Our target was threonylcarbamoyl-AMP synthase from Gammaproteobacteria: MHSRWRASQLATSLCAGGVVACPAEGVWGLSCDPFDEGAVLDLLAMKQREVSKGLILVGASSDVFADVLSDLSSEQREAMLGSWPGPNTWLVPHRGCFPSWVTGDSDEVAIRVTSSPALAALCSAFGGPLVSTSANPAGLPPPHSIWELRRYFGTALPAFPGAIDPTGKPSTIRRVEDGSVIRG

We started from this 67-residue minibinder: EPMDYEDLIDEVKGYLEDLFNNPDIKNYSSLPVSGKDIEKITKLISAEGGISEDEVRAVIYEVLSSN

In silico complex, binder last:
Amino acid sequence: MHSRWRASQLATSLCAGGVVACPAEGVWGLSCDPFDEGAVLDLLAMKQREVSKGLILVGASSDVFADVLSDLSSEQREAMLGSWPGPNTWLVPHRGCFPSWVTGDSDEVAIRVTSSPALAALCSAFGGPLVSTSANPAGLPPPHSIWELRRYFGTALPAFPGAIDPTGKPSTIRRVEDGSVIRG
Amino acid sequence: EPMDYEDLIDEVKGYLEDLFNNPDIKNYSSLPVSGKDIEKITKLISAEGGISEDEVRAVIYEVLSSN
Repeated sequence: MHSRWRASQLATSLCAGGVVACPAEGVWGLSCDPFDEGAVLDLLAMKQREVSKGLILVGASSDVFADVLSDLSSEQREAMLGSWPGPNTWLVPHRGCFPSWVTGDSDEVAIRVTSSPALAALCSAFGGPLVSTSANPAGLPPPHSIWELRRYFGTALPAFPGAIDPTGKPSTIRRVEDGSVIRG
Repeated sequence: EPMDYEDLIDEVKGYLEDLFNNPDIKNYSSLPVSGKDIEKITKLISAEGGISEDEVRAVIYEVLSSN
């Protein structure tokens, strides 16, 4: 179930440089426009996270990542595309396609095509990839509901009402270059 | 931009999914929703959407009576 009204309302907030919350794979996530430096810095401040560590990007389809996928071998693309939509995040060379406030100190960017219906609807309404990270400040557990999320970040944080997929798992992180598993 | 009726149905379903921690509710009429839960969701959607509580409540009951 995906409110078109809510997806549109949240997409408007994203376009204006806002941070929004949405159910993601295995956790509630915070999202913002990856190309809006102010939005990314606001999100990092909410998380108490260093910009150097980089952030994950999510999309509703692989088309939003075409620039970084085009330089991969067909075998690499097939492995990635075969894992998506799903809880599989891939580290790929970014080649300058994404700003440093997203990639941090890395030559790679973390990307995923989400299987969360709410997050996919949000990405589609926004029209591009979104930052997605767990919706908790450093040292605190991820929230289980919109009410717990609002307890962390206040009632003004826009959020997509819904539940985390109980069959979803935290994303696996893999490196495309050598296939190694960074996080299982 | 105001919610239409279909938007309101979807908002109600989103809050019910959150309340029951179930993103794939198959049968809304079997949900054990308390009167307190209905009032909580009513007030939230009314405030967020600018829709009267009576109208929101009526749609909640309609969703809870469906399928």

The site brought together the target's N-terminal stretch, including S3, W5 and R6, a helix carrying I146, W147 and R150, and a loop around G162. The binder met it mainly with helices 1 and 2. Every structure and outcome here came from a model's prediction, not from an experiment. Each trial made swaps in the best binder so far, which I'll call the parent sequence.

## Trial 1: D7Y

D7, in the binder's helix 1, rested against target W5. D7Y appeared to impair predicted binding severely, and was dropped. The variant could not be placed reliably, so I can only suggest that tyrosine was too bulky there, or that the negative charge mattered.

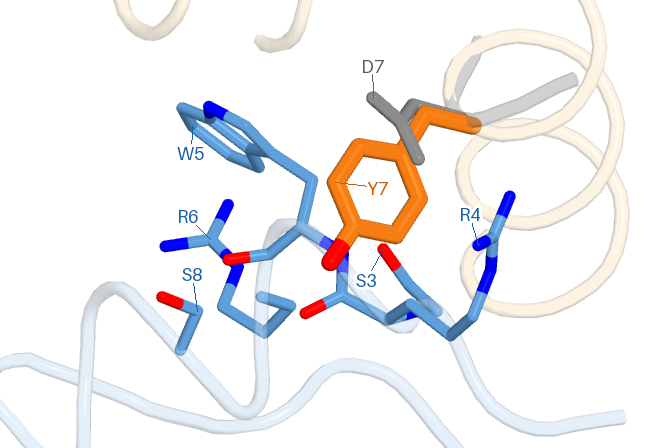
D7Y laid onto the parent's pose, with the old side chain gray, the new one orange, and target residues including R4, W5 and R6 blue. The close-ups each come from a single predicted structure, whose polar contacts are dashed; the text follows the consensus of the predictions, so the two can differ.

## Trial 2: N21K/I51V/S52P

These swaps all fell in binder loops, and only N21 reached the target, brushing its H144, A163 and I164. Judged against the parent sequence, the variant's predicted hold was firmer, and it became the new parent. K21 also grazed target S145 and P166, and proline may have stiffened its loop, but no single swap could be credited.

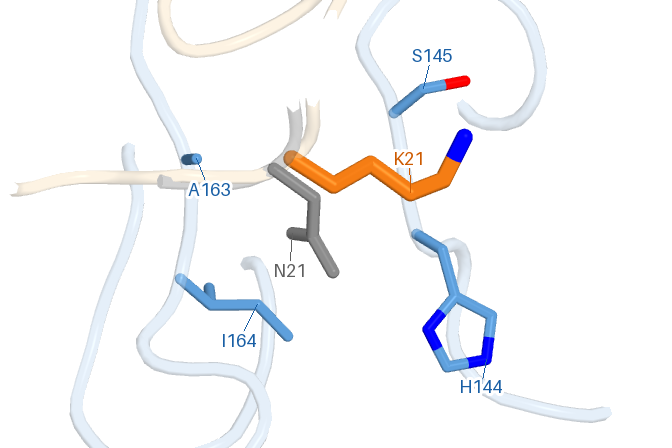
N21K beside target H144, S145, A163 and I164.

## Trial 3: D18S/K40I/Y61F

Binder D18, in helix 1, lay against target S145, I146 and G162, hydrogen-bonding to the I146 backbone. In helix 2, K40 leaned on target W147, while Y61 in helix 3 had no lasting contact. Owing to these swaps, the modelled complex strengthened, and all were kept.

S18 hydrogen-bonded to the backbones of target I146 and G162. Binder Y15, S18 and L19 settled against target W147, which I40 only grazed and L44 no longer packed against. Binder K21 gained a salt bridge to target E148. Perhaps the small, neutral serine let helix 1 sit closer, though it was never tested alone.

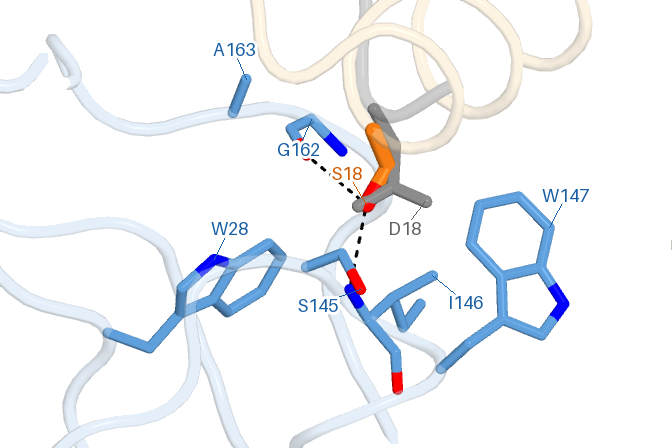
D18S among target S145, I146, W147 and G162.

## Trial 4: D10Y/E11W/E17Q

Along helix 1, D10 touched target H2 and S3, and E17 touched target G162. Between them, E11 hydrogen-bonded to target S3, lay against W5 and formed a salt bridge with R6. These swaps yielded a far looser predicted binder and were discarded. No dependable pose emerged; lost charge pairing and crowding by the new rings were both plausible causes.

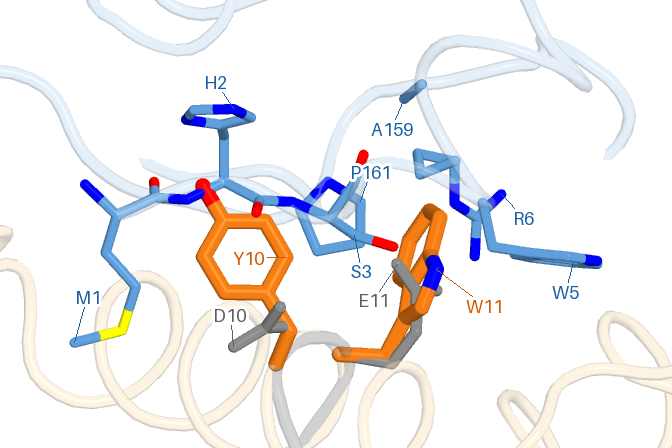
E11W and D10Y laid onto the parent's pose, near target H2, S3, W5 and R6.

## Trial 5: E11Q/S18T/L19F

In the same helix, E11 paired with target R6, S18 bonded to the target backbone, and L19 met target W147. The swaps appeared to impair predicted binding badly, so the parent stayed. Without a trustworthy pose, my guess was that glutamine gave up the salt bridge, or that the larger neighbours crowded the interface.

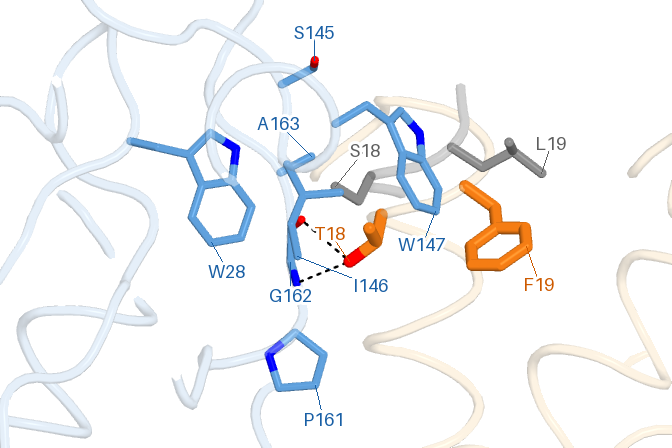
S18T and L19F near target I146, W147 and G162.

## Trial 6: D7L/D10Q/E48V

Binder D7 and D10 touched the target's N-terminal stretch, while E48 in helix 2 formed salt bridges with target R6 and R150. Against the parent sequence, this variant's computed hold was much looser, and it was set aside. Its placement was uncertain, but stripping acids from beside an arginine-rich surface probably cost attraction.

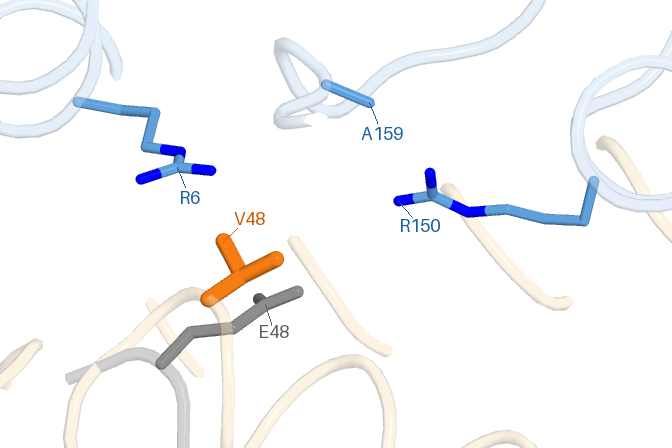
E48V near target R6 and R150.

## Trial 7: N67Q

N67, the binder's last residue, had no steady partner on the target. With N67Q, the modelled complex stayed about as strong as before, and the parent was retained. Glutamine found no partner either, which likely explained the result.

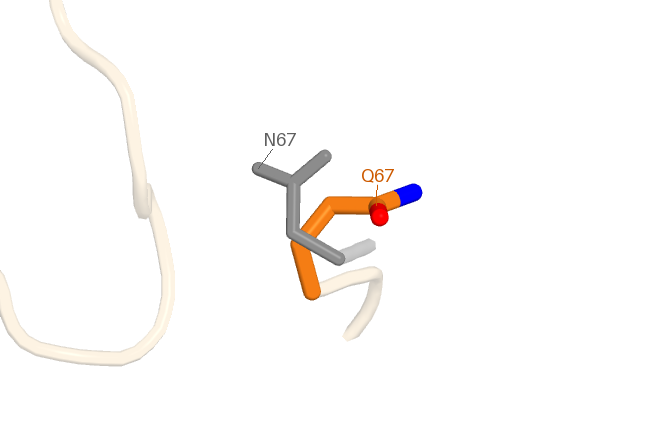
N67Q, with no target residue close enough to draw.

## Trial 8: S65K

S65 sat in binder helix 3, without sustained target contact. S65K yielded a tighter predicted binder and was carried forward. K65 made no steady contact either. Elsewhere, packing against target W147 shifted from binder S18 and L19 to I40 and L44, but the contacts did not explain how a distant lysine helped.

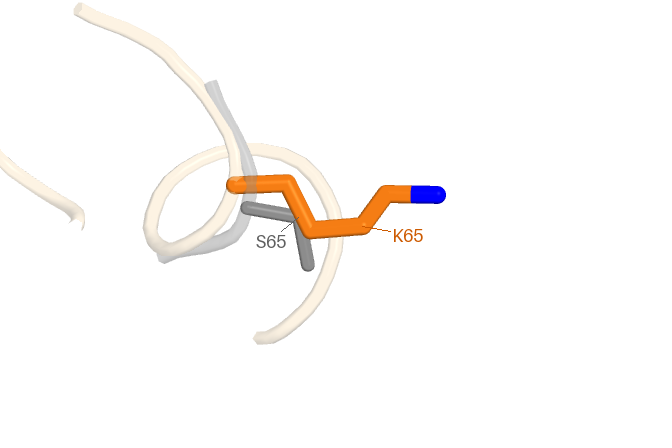
S65K, with no target residue near enough to show.

## Trial 9: Y15R/L19V/G49D

Binder Y15, in helix 1, nestled against target I146, W147 and P161. Binder L19 now only brushed target W147, and G49 in helix 2 grazed target W5. The swaps appeared to impair predicted binding greatly and were dropped. There was no reliable pose, but a charged arginine seemed a poor substitute for a ring on that hydrophobic patch.

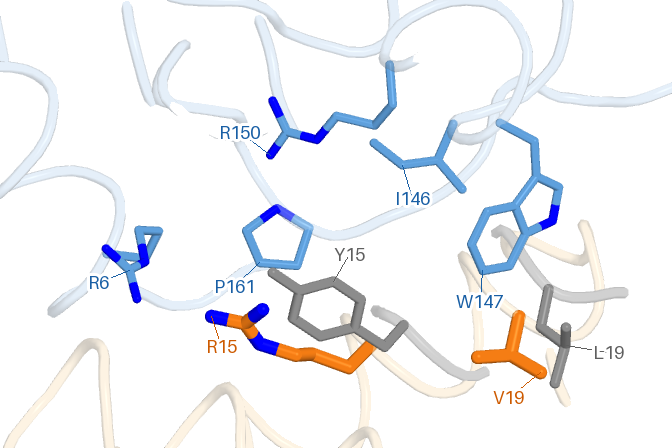
Y15R and L19V near target I146, W147, R150 and P161.

## Trial 10: P2L/Y15M/L19Y

P2, in the binder's opening loop, skimmed target W5, while binder Y15 and L19 faced the target's W147 patch. Judged against the parent sequence, the predicted hold was far looser, and nothing was kept. No convincing pose was found. Methionine, like arginine, may have failed to replace tyrosine's flat ring, although L19 changed both times too.

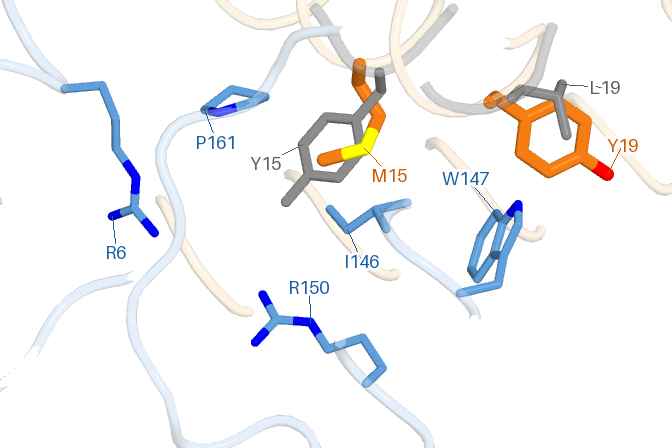
Y15M and L19Y beside target I146, W147 and P161.

## Trial 11: E17L

Binder E17 lay against target G162. Owing to E17L, the modelled complex weakened, so glutamate stayed. Leucine touched target A163 instead. Binder Y15 lost its packing on target W147, and binder S18 traded its side-chain hydrogen bonds for a backbone bond to target I146 and packing on P161 and G162. The swap seemed to have nudged helix 1 into a poorer fit.

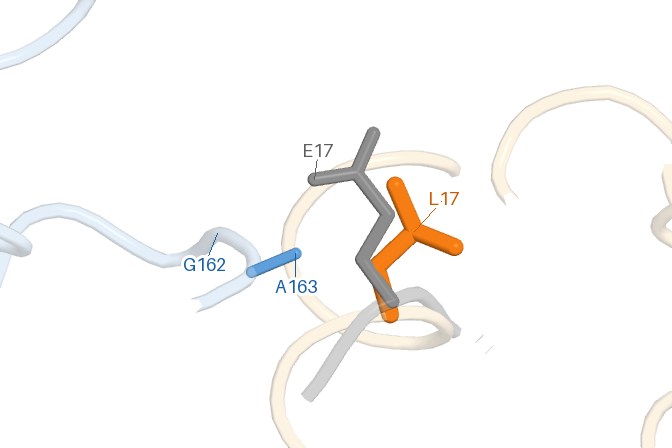
E17L beside target G162 and A163.

## Trial 12: E11Y

Recall that binder E11 engaged target S3, W5 and R6. Applied alone, E11Y yielded a much looser predicted binder and was discarded. Tyrosine lay against target W5, R6 and P161 and hydrogen-bonded to R6, but the salt bridge and the S3 bond were gone. Farther along, binder S18 lost its bond to target I146, and K21 lost target H144 and E148. Together with the tryptophan and glutamine variants, this suggested that position 11 needed its carboxylate.

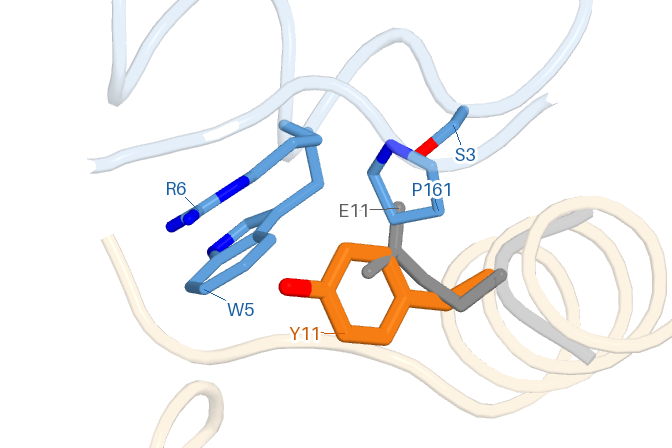
E11Y among target S3, W5, R6 and P161.

## Trial 13: G14H/S18I/G49V

Binder G14, in helix 1, made a backbone-to-backbone hydrogen bond with target G162. Binder S18 bonded to target I146 and G162, and G49 brushed target W5. The swaps appeared to impair predicted binding sharply, and the parent stood. The pose was unresolved, but histidine probably blocked glycine's close approach, and isoleucine had no hydroxyl to offer.

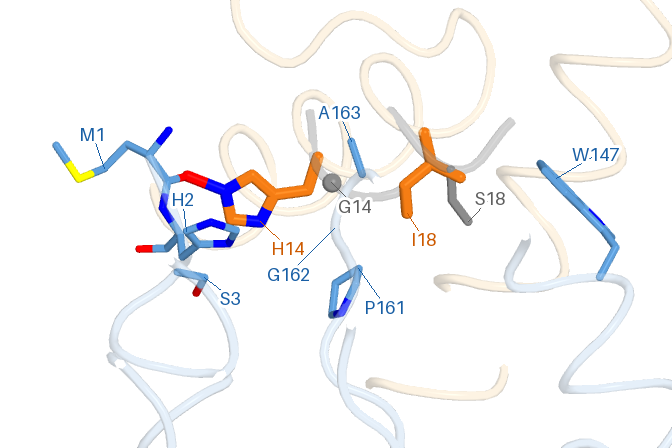
S18I and G14H near target W147, P161 and G162.

## Trial 14: D10G/E17K/L19Y

Binder D10 met target H2 and S3, E17 met target G162, and L19 lightly touched target W147. Compared with the parent sequence, the variant's computed hold was far looser, and it was dropped. With no credible pose, the cause stayed open: glycine can destabilize a helix, lysine reversed a charge, and tyrosine added bulk.

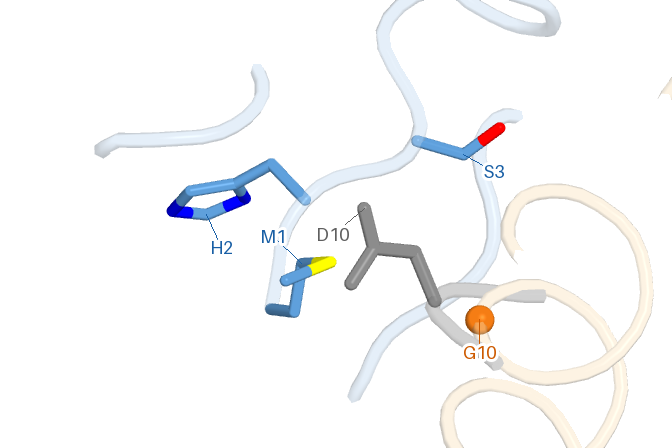
D10G beside target M1, H2 and S3.

## Trial 15: I38V

I38, in binder helix 2, made no persistent target contact. After I38V, the modelled complex held about as before, and the parent was kept. Valine also stayed off the interface, so the small trim was apparently tolerated.

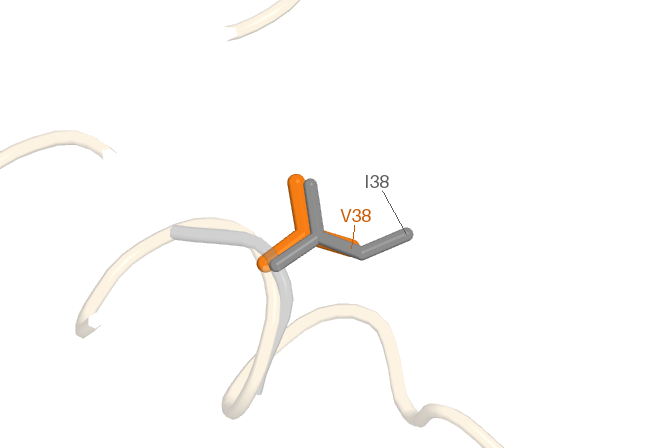
I38V, with no target residue within drawing range.

## Trial 16: Y28F

Y28 sat in a binder loop with no regular target partner. Y28F yielded a binder predicted to be roughly equivalent to the parent sequence, and was not adopted. Phenylalanine gained no contact, and the hydroxyl seemed dispensable.

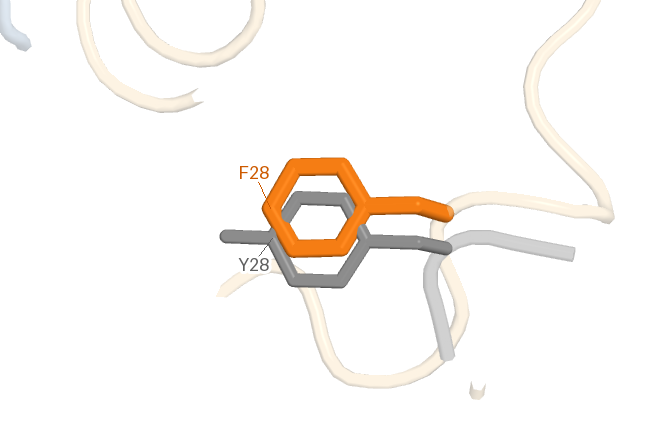
Y28F, with no target residue close enough to appear.

## The best design and what the target wanted

The best design carried N21K/I51V/S52P, D18S/K40I/Y61F and S65K: EPMDYEDLIDEVKGYLESLFKNPDIKNYSSLPVSGKDIEIITKLISAEGGVPEDEVRAVIFEVLKSN

It was predicted to bind far better than the starting design, with a confidently modelled interface.

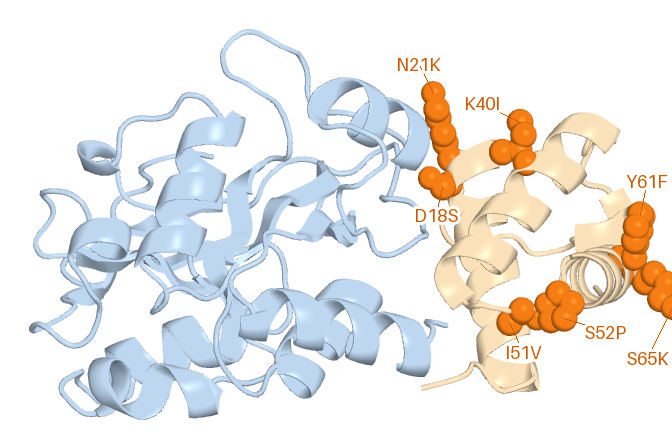
The whole final complex, with the target pale blue, the binder pale orange, and side chains that differ from the start as orange spheres.

So what should you take away? The predictions favored acids facing the target's arginines: most clearly binder E11 at target R6, and probably E48 at target R6 and R150. Where helix 1 approached the backbone of target I146 and G162, they favored small residues, with glycine at binder position 14 and a hydrogen-bonding serine at 18. Around target W147, the preferred design offered aromatic Y15 and aliphatic I40 and L44. Its loop paired K21 with target E148 and laid P23 against target A163 to D165. Much of this rested on combined swaps or modelled contacts alone.

The predictions argued against tyrosine at binder position 7 or 11 and leucine at 17. More tentatively, they disfavored bulk at 14 or 18, losing the ring at 15, and replacing D10 or L19. Conservative swaps away from the site changed little when tried alone, although S65K showed that a residue without steady contact could still improve predicted binding.